# Reading the interface between a minibinder and an IBB domain-containing protein

The target, an IBB domain-containing protein (possibly a single domain of it): MVKFLSSDPELQLKSGAPPIFIIQSLVLLLQTAEFEVKKEAAWGISNATCGGTDEQIRFMVRQGCIEPLCDLLTSGEPSIITVCLEALGKILIVGEAEENLGHRGGHNLYASMIDEAKGLEKIEELQNHDNDIYQKAVKILETFWQTNRF

The starting minibinder, 93 residues long: MSREEARRRGYRMSEEEVRELQEEIGRELDQVFEYFARQPEFRGNEDKQWRIVYELHVKPLERYAGVDEEIYERVERNIRRRFERFVEEERRR

Modelled complex:
């Protein structure tokens, strides 16, 4: 039954993150490859965060995915900005779960890592973008960095 | 000078080590090719596919080209042959 639905390659990828080697490879490409290849890696990482477990997302962060995702927020390409915001959003959700359990001193470590990568200021600048990107940037900032959050 | 000669003497790969390297690369390429087949943006796009294989498997080998050119050429040729086979099989689907 699952195999029948998974005969479509796109449906198979929705059911989970790719193998560890593919995740390592996508992060390496995101860090070091030429821009056109970095864009493909960003799509791959975003797809993996969509289907990935919290542990797989933590693994992507340990491989160093946050900084290059933040770097692409200034790419000027709306589709790439969107997929990077979506990936960062999923990463932040995992960080919030750890904060709520008191792990890591009760704060969102991934939010701190994004801020250290200059991601916070880049997301703030995306509030000048149109409709969809603006809404994603505002939601991320209000959820994870806003002082008016209650 | 002596550092370069020590490197050449100490870093020359045996035939068994080359076989092990090619087997590891082959296992990695199998995963990469399966990923290409499952991603709509890569399926049938030979140029994008090769760029990724190059960055992951060929570019790291170029660090060895000045040390053991024959091994570099053998391993690179094997990677290219495997990629060409994948592309042919993809076209037949």
């Amino acid at each position: 039954m699952v195999k029948f639905l998974s005969s479509d390659p796109e449906l198979q990828l929705k059911s989970g993150a790719p193998p560890i080697f593919i995740i390592q490879s996508l992060v390496l490409l995101l860090q070091t490859a030429e821009f056109e290849v970095k864009k493909e890696a960003a799509w791959g990482i975003s797809n993996a965060t969509c289907g990935g477990t919290d542990e797989q997302i933590r693994f992507m962060v340990r491989q160093g995915c946050i900084e290059p995702l933040c770097d692409l927020l200034t790419s000027g390409e709306p589709s790439i900005i969107t997929v990077c915001l979506e990936a960062l959003g999923k990463i932040l959700i995992v960080g919030e779960a750890e904060e709520n359990l008191g792990h890591r001193g009760g704060h969102n470590l991934y939010a701190s890592m994004i801020d250290e990568a200059k991601g916070l200021e880049k997301i703030e600048e995306l509030q000048n973008h149109d409709n969809d990107i603006y809404q994603k940037a505002v939601k991320i900032l209000e959820t994870f960095w806003q002082t008016n959050r209650f | 000078m002596s550092r370069e000669e020590a490197r050449r003497r100490g870093y020359r790969m045996s035939e068994e080590e080359v076989r092990e390297l090619q087997e590891e690369i082959g296992r990695e390429l199998d995963q990469v090719f399966e990923y290409f087949a499952r991603q709509p943006e890569f399926r049938g796009n030979e140029d994008k596919q090769w760029r990724i294989v190059y960055e992951l498997h060929v570019k790291p080998l170029e660090r060895y080209a000045g040390v053991d050119e024959e091994i570099y050429e053998r391993v690179e040729r094997n990677i290219r042959r495997r990629f060409e086979r994948f592309v042919e099989e993809e076209r037949r689907r």

The site is mostly helical. Target F21, I22, L26 and L29 form a hydrophobic patch, and target E34, E36 and E40 form an acidic stretch around V37. The binder meets them with helix 2, helix 3 and the loop in between. All structures and binding effects here are computed rather than measured, and may be mistaken.

Each candidate adds mutations to the incumbent, the best binder so far, and is compared with it.

## Helix 2, helix 3 and their connecting loop

Q: Binder E28 rests on target F21, and binder E41 lies near the like charge of target E40. Do E28->Y and E41->K compromise binding?

A: Yes, predicted binding is severely compromised, and no reliable binding mode emerges. Reversing a repulsive charge looks helpful on paper, but its effect cannot be separated from the tyrosine's.

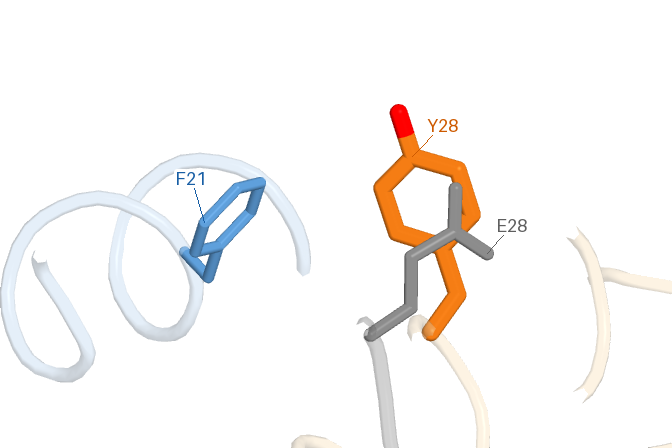
E28->Y beside target F21, with the old side chain in gray, the new one in orange and the target in blue. In every panel, a dashed line is a polar contact in that particular model; some don't hold up in repeat predictions, and the text doesn't count them.

Q: Binder R51 forms a salt bridge with target E34 and touches V37, while binder E55 lies against target L29 and A33. Is R51->F with E55->V a gain-of-affinity change?

A: No, predicted affinity falls sharply, and the binder cannot be placed with confidence. Losing the salt bridge may contribute, since phenylalanine offers a carboxylate no countercharge.

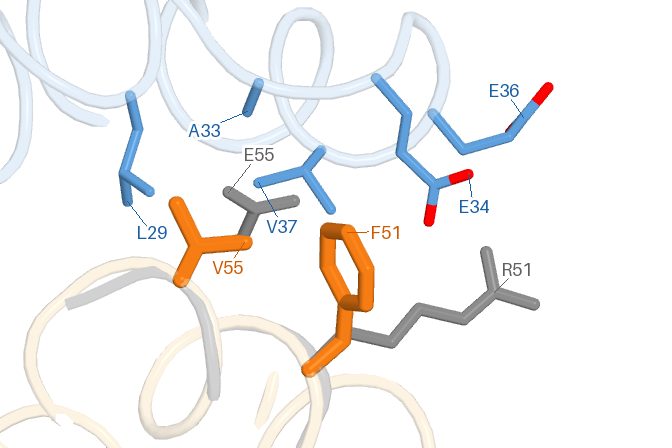
E55->V and R51->F, overlaid on the earlier pose, with target L29, A33, E34, E36 and V37.

Q: Binder K48 makes a salt bridge with target E40, and binder E55 contacts target L29 and A33. Is binding diminished in the candidate with K48->W and E55->R?

A: Yes, it is predicted to be greatly diminished, with no dependable pose. Tryptophan cannot keep the charge pair, and arginine may fit poorly at 55. Either could be responsible.

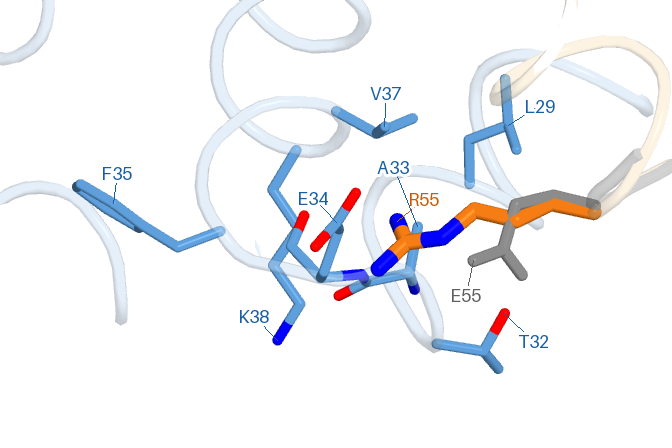
E55->R, overlaid on the earlier pose, with target residues including L29, A33, E34 and K38.

Q: Binder Y35 covers target I22 and L26, and binder R51 pairs with target E34. With Y35->N and R51->M, would the complex be more or less stable?

A: Much less stable in the prediction, and its geometry is uncertain. Asparagine offers little hydrophobic surface and methionine has no charge, so the binder plausibly loosens its hold on both parts of the site.

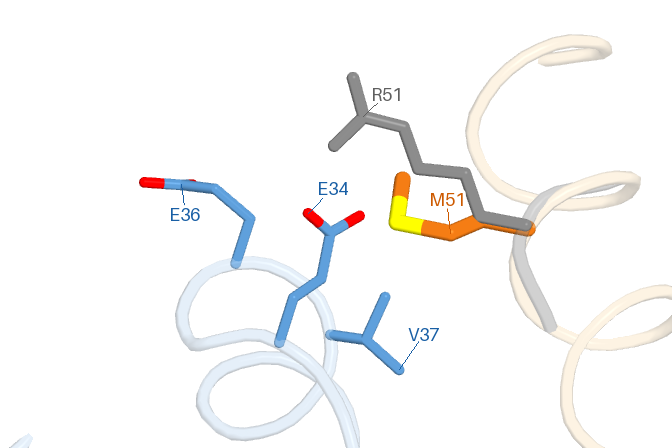
R51->M, overlaid on the earlier pose, with target E34, E36 and V37.

Q: Binder L56 sits against target S25 and L29, while binder R85, in helix 4, has no lasting target contact. Would swapping the incumbent for the L56->A and R85->E candidate improve our hit?

A: No, it is a large predicted setback, without a convincing bound arrangement. Alanine probably leaves a gap where leucine meets the target, although the charge reversal may also matter.

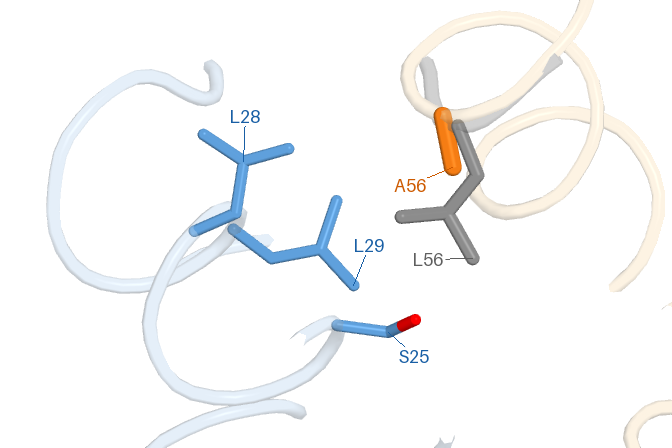
L56->A, overlaid on the earlier pose, with target S25, L28 and L29.

Q: In helix 2, binder E28 touches target F21 and binder R38 touches target L13. Tell me if E28->L with R38->D compromises binding.

A: Yes, modelled binding suffers badly and the pose is unresolved. Leucine would seem to suit an aromatic neighbour, but the pair removes a long side chain at 38 and brings an acid toward an already acidic site, which may outweigh any benefit.

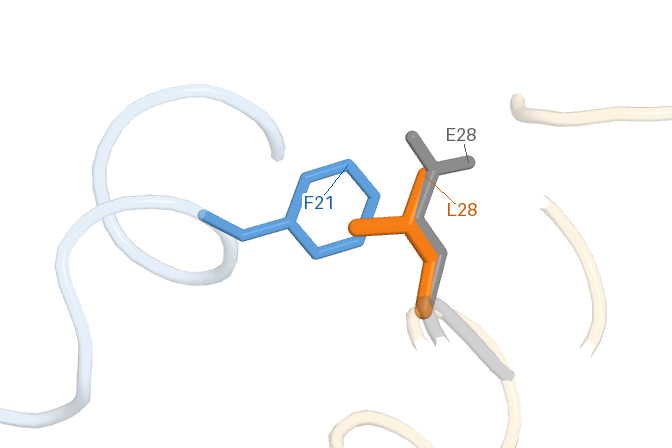
E28->L, overlaid on the earlier pose, with target F21.

Q: Binder E28 contacts target F21, and binder I52 leans on target L29. Do E28->F and I52->K bring a gain in affinity?

A: No, they greatly reduce predicted affinity, leaving no trustworthy pose. A charged lysine against a hydrophobic surface is a likely cost, though the bulky ring at 28 is also suspect.

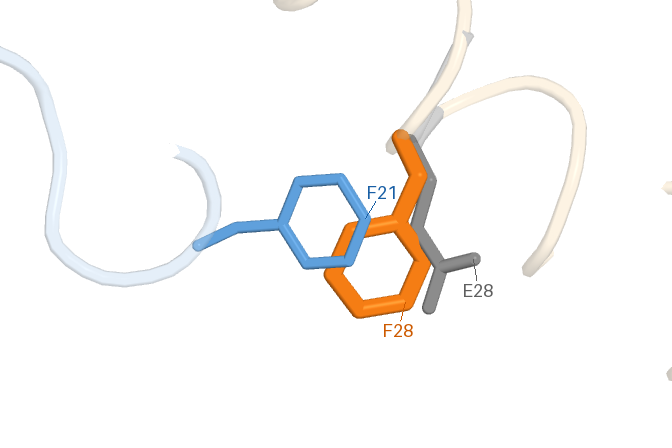
E28->F, overlaid on the earlier pose, with target F21.

Q: Binder K48 and R51 form salt bridges with target E40 and E34, respectively. Is binding diminished by K48->A with R51->E?

A: Yes, computed binding is far weaker, and the binder's position is unclear. Neither replacement can keep its salt bridge, and the new glutamate probably repels the acidic stretch. The starting design remains the incumbent.

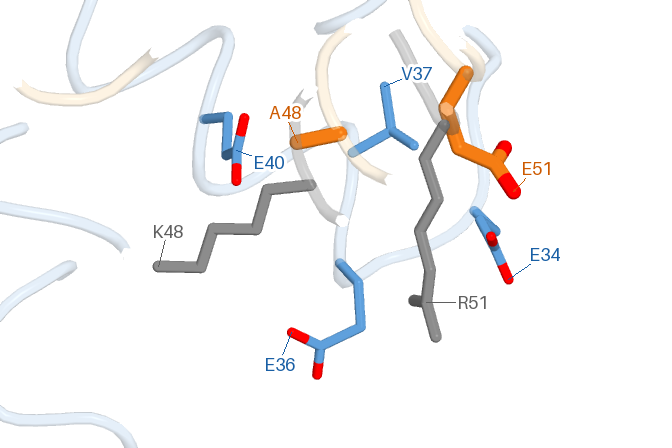
R51->E and K48->A with target E34, E36, V37 and E40.

Q: Binder Y35 lies on target I22 and L26, and binder F42, in the loop, lies on target E40. If Y35->W and F42->T went in, would the complex be more or less stable?

A: Far more stable, by prediction, and this candidate becomes the incumbent. Both new residues keep their predecessors' partners, but the pose shifts. Binder E41 now reaches target W43, while binder I52 leaves target L29 and binder H57 leaves target F21. The larger ring may cover the hydrophobic patch better, and small, polar threonine may suit its acidic neighbour. Neither mutation is tested alone.

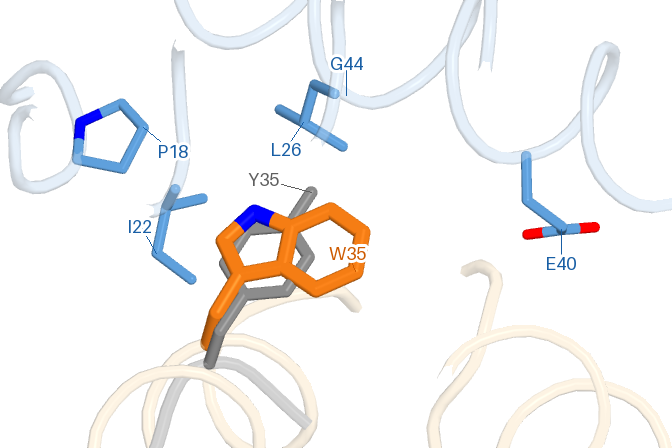
Y35->W with target P18, I22, L26, E40 and G44.

## Around target F21, E40 and W43

Q: The incumbent now carries W35 and T42. Its E28 touches target F21, and its A37 has no regular partner. Would adding E28->H and A37->R improve our hit?

A: No, the predicted change is lateral, and neither mutation is kept. Binder H28 meets target F4 instead of F21, perhaps an even trade, and binder R37 finds no lasting contact.

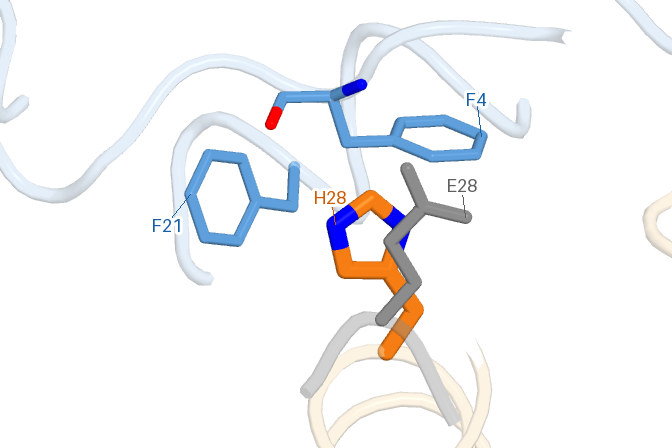
E28->H with target F4 and F21.

Q: Binder E41 touches target W43 and hydrogen-bonds to N47, while binder E55 lies across target L29, A33 and V37. Tell me if E41->Y with E55->F compromises binding.

A: Yes, heavily, according to the prediction, which yields no reliable pose. The rings may be too bulky for these positions, or the loop may lose a useful hydrogen bond.

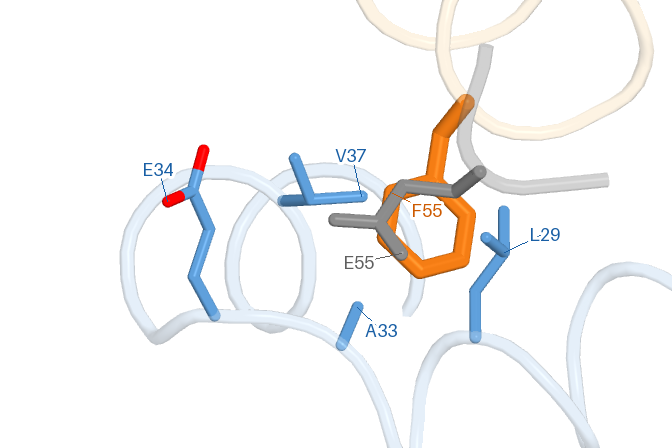
E55->F, overlaid on the earlier pose, with target L29, A33, E34 and V37.

Q: Binder R38 hydrogen-bonds to the backbone of target L13, and binder K48 pairs with target E40. Is R38->Q with K48->F a gain-of-affinity change?

A: No, it reduces predicted affinity. Binder Q38 only grazes target S15 and G16, and binder F48 meets target E40 and A41 without a salt bridge. The binder shifts and gains contacts, including a hydrogen bond from its N45 to target E40, but its Q31, E55 and L56 lose target I22, A33 and L29, respectively. The new contacts apparently fail to repay the losses.

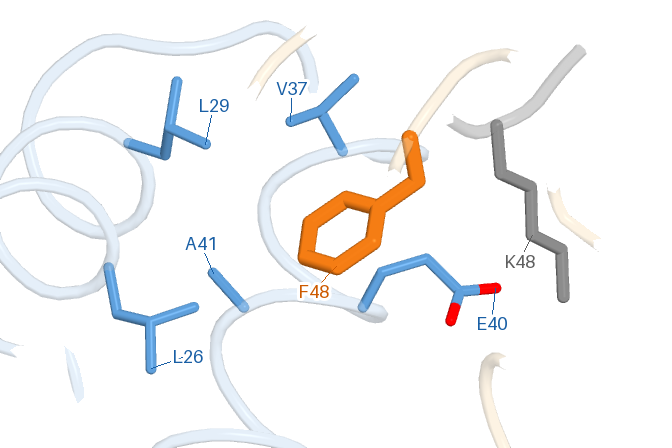
K48->F with target L26, L29, V37, E40 and A41.

Q: Binder E28 rests on target F21, and binder E41 contacts target W43 and N47. Is binding diminished in the candidate with E28->H and E41->R?

A: No; predicted binding is enhanced, making this the new incumbent. Binder H28 hydrogen-bonds to target S25. Binder R41 stays against target W43 and forms a salt bridge with target E40, which binder T42 no longer touches.

Arginine plausibly suits this spot because it can pair with an acid while lying against an aromatic ring. The earlier neutral result for E28->H with A37->R points toward R41, but histidine has a different partner there, so the credit stays shared. A positive charge at 41 is also no guarantee, as E41->K with E28->Y shows.

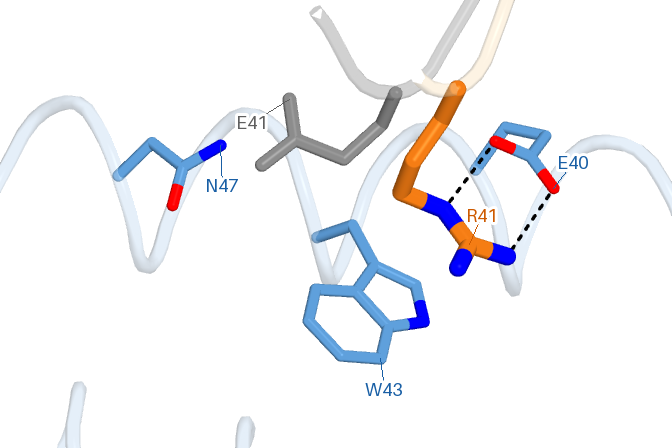
E41->R with target E40, W43 and N47.

## Helix 3 at target E34

Q: The incumbent now also carries H28 and R41. Its R51 pairs with target E34 and touches E36, while its R74, in helix 4, has no stable contact. With R51->K and R74->E, would the complex be more or less stable?

A: About equally stable in the model, so the incumbent stays. Binder K51 only brushes target E34 and V37. The salt bridge thus seems dispensable here, perhaps because lysine keeps a positive charge near the acidic stretch, unlike the other replacements at 51.

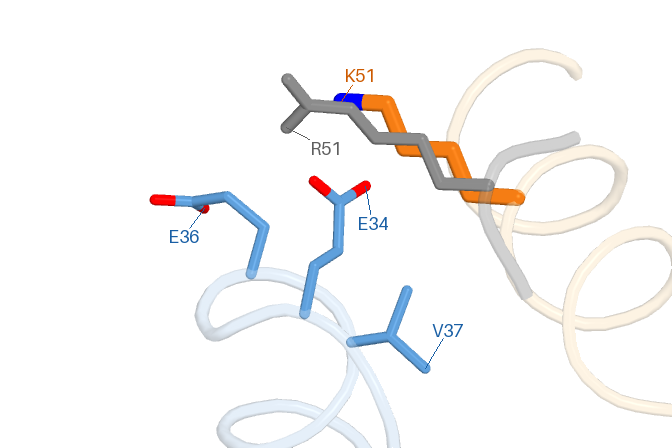
R51->K with target E34, E36 and V37.

## The loop beside target N47

Q: Binder Q39 makes only glancing contact with target N47, and binder N78, in helix 4, has no regular partner. Would swapping the incumbent for the Q39->F and N78->F candidate improve our hit?

A: No, it is predicted to be a lateral move and is not carried forward. Binder F39 settles against target W43, G44 and N47, while binder F78 stays unengaged. Binder W35 and R41 also add packing against target P18 and E40, respectively. Extra contacts evidently need not improve predicted binding.

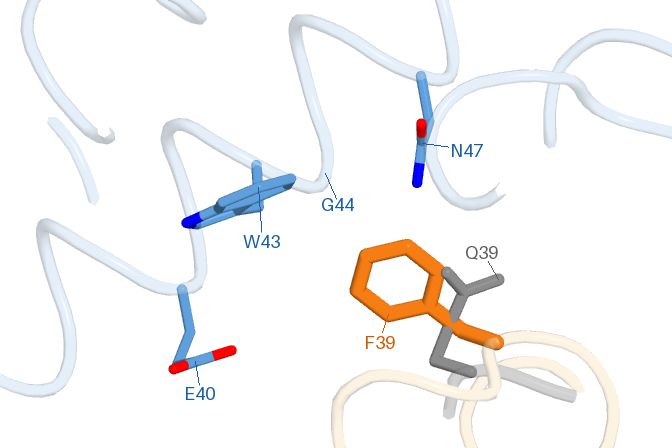
Q39->F with target E40, W43, G44 and N47.

Q: Binder E16, in helix 2, has no lasting target contact, and binder Q39 skims target N47. Does E16->R with Q39->F compromise binding?

A: Yes, predicted binding is compromised. Binder F39 again meets target W43, G44 and N47, and binder R16 finds no partner. The pose shifts, with binder R41 and T42 both gaining packing against target E40. These contacts do not explain the decline.

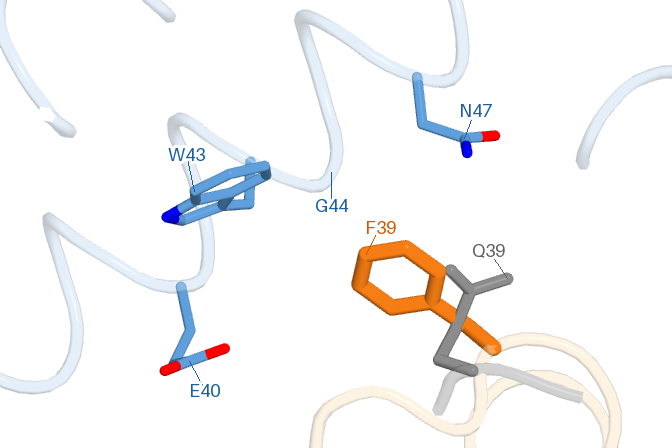
Q39->F among target E40, W43, G44 and N47.

Q: Binder Q39 just reaches target N47, and binder D47, in helix 3, has no consistent contact. Is Q39->F with D47->E a gain-of-affinity change?

A: No, computed affinity drops. Neither new residue holds a target contact, although binder T42 regains target E40. The cause is unclear, but the packing of binder F39 appears to depend on its context.

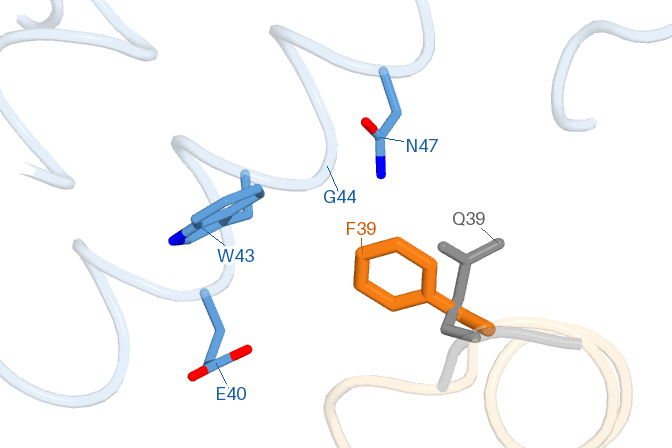
Q39->F shown with target E40, W43, G44 and N47.

## The whole interface

The best design overall carries E28->H, Y35->W, E41->R and F42->T, and is predicted to bind far better than the start, with a confidently modelled interface.

Its sequence: MSREEARRRGYRMSEEEVRELQEEIGRHLDQVFEWFARQPRTRGNEDKQWRIVYELHVKPLERYAGVDEEIYERVERNIRRRFERFVEEERRR

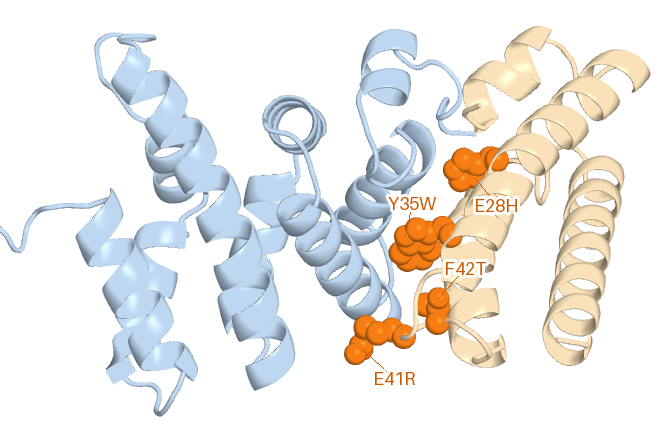
The final complex, with the target in pale blue, the binder in pale orange and side chains that differ from the start as orange spheres.

On the hydrophobic patch, the predictions favor a large aromatic at binder position 35, with tryptophan covering target I22 and L26, and leucine at 56 against target S25 and L29. Binder Q31 on target F21 and binder I52 on target V37 add packing, while histidine at 28 supplies a hydrogen bond to target S25.

Along the acidic stretch, they favor positive binder side chains: arginine at 41 by target E40 and W43, lysine at 48 by target E40, and arginine or lysine at 51 near target E34. Threonine at 42 accompanies the largest gain. Binder E55 is worth keeping despite the nearby charge of target E34, since it hydrogen-bonds to that residue's backbone and lies across target L29, A33 and V37.

The predictions disfavor candidates that remove the positive charge at binder 48 or 51, shrink 35 or 56, put a charge at 52, replace R38 or E55, or put tyrosine, leucine or phenylalanine at 28. Phenylalanine at 39 brings no predicted gain in any pairing. Because all mutations come in pairs, these cautions apply most firmly to the combinations tried.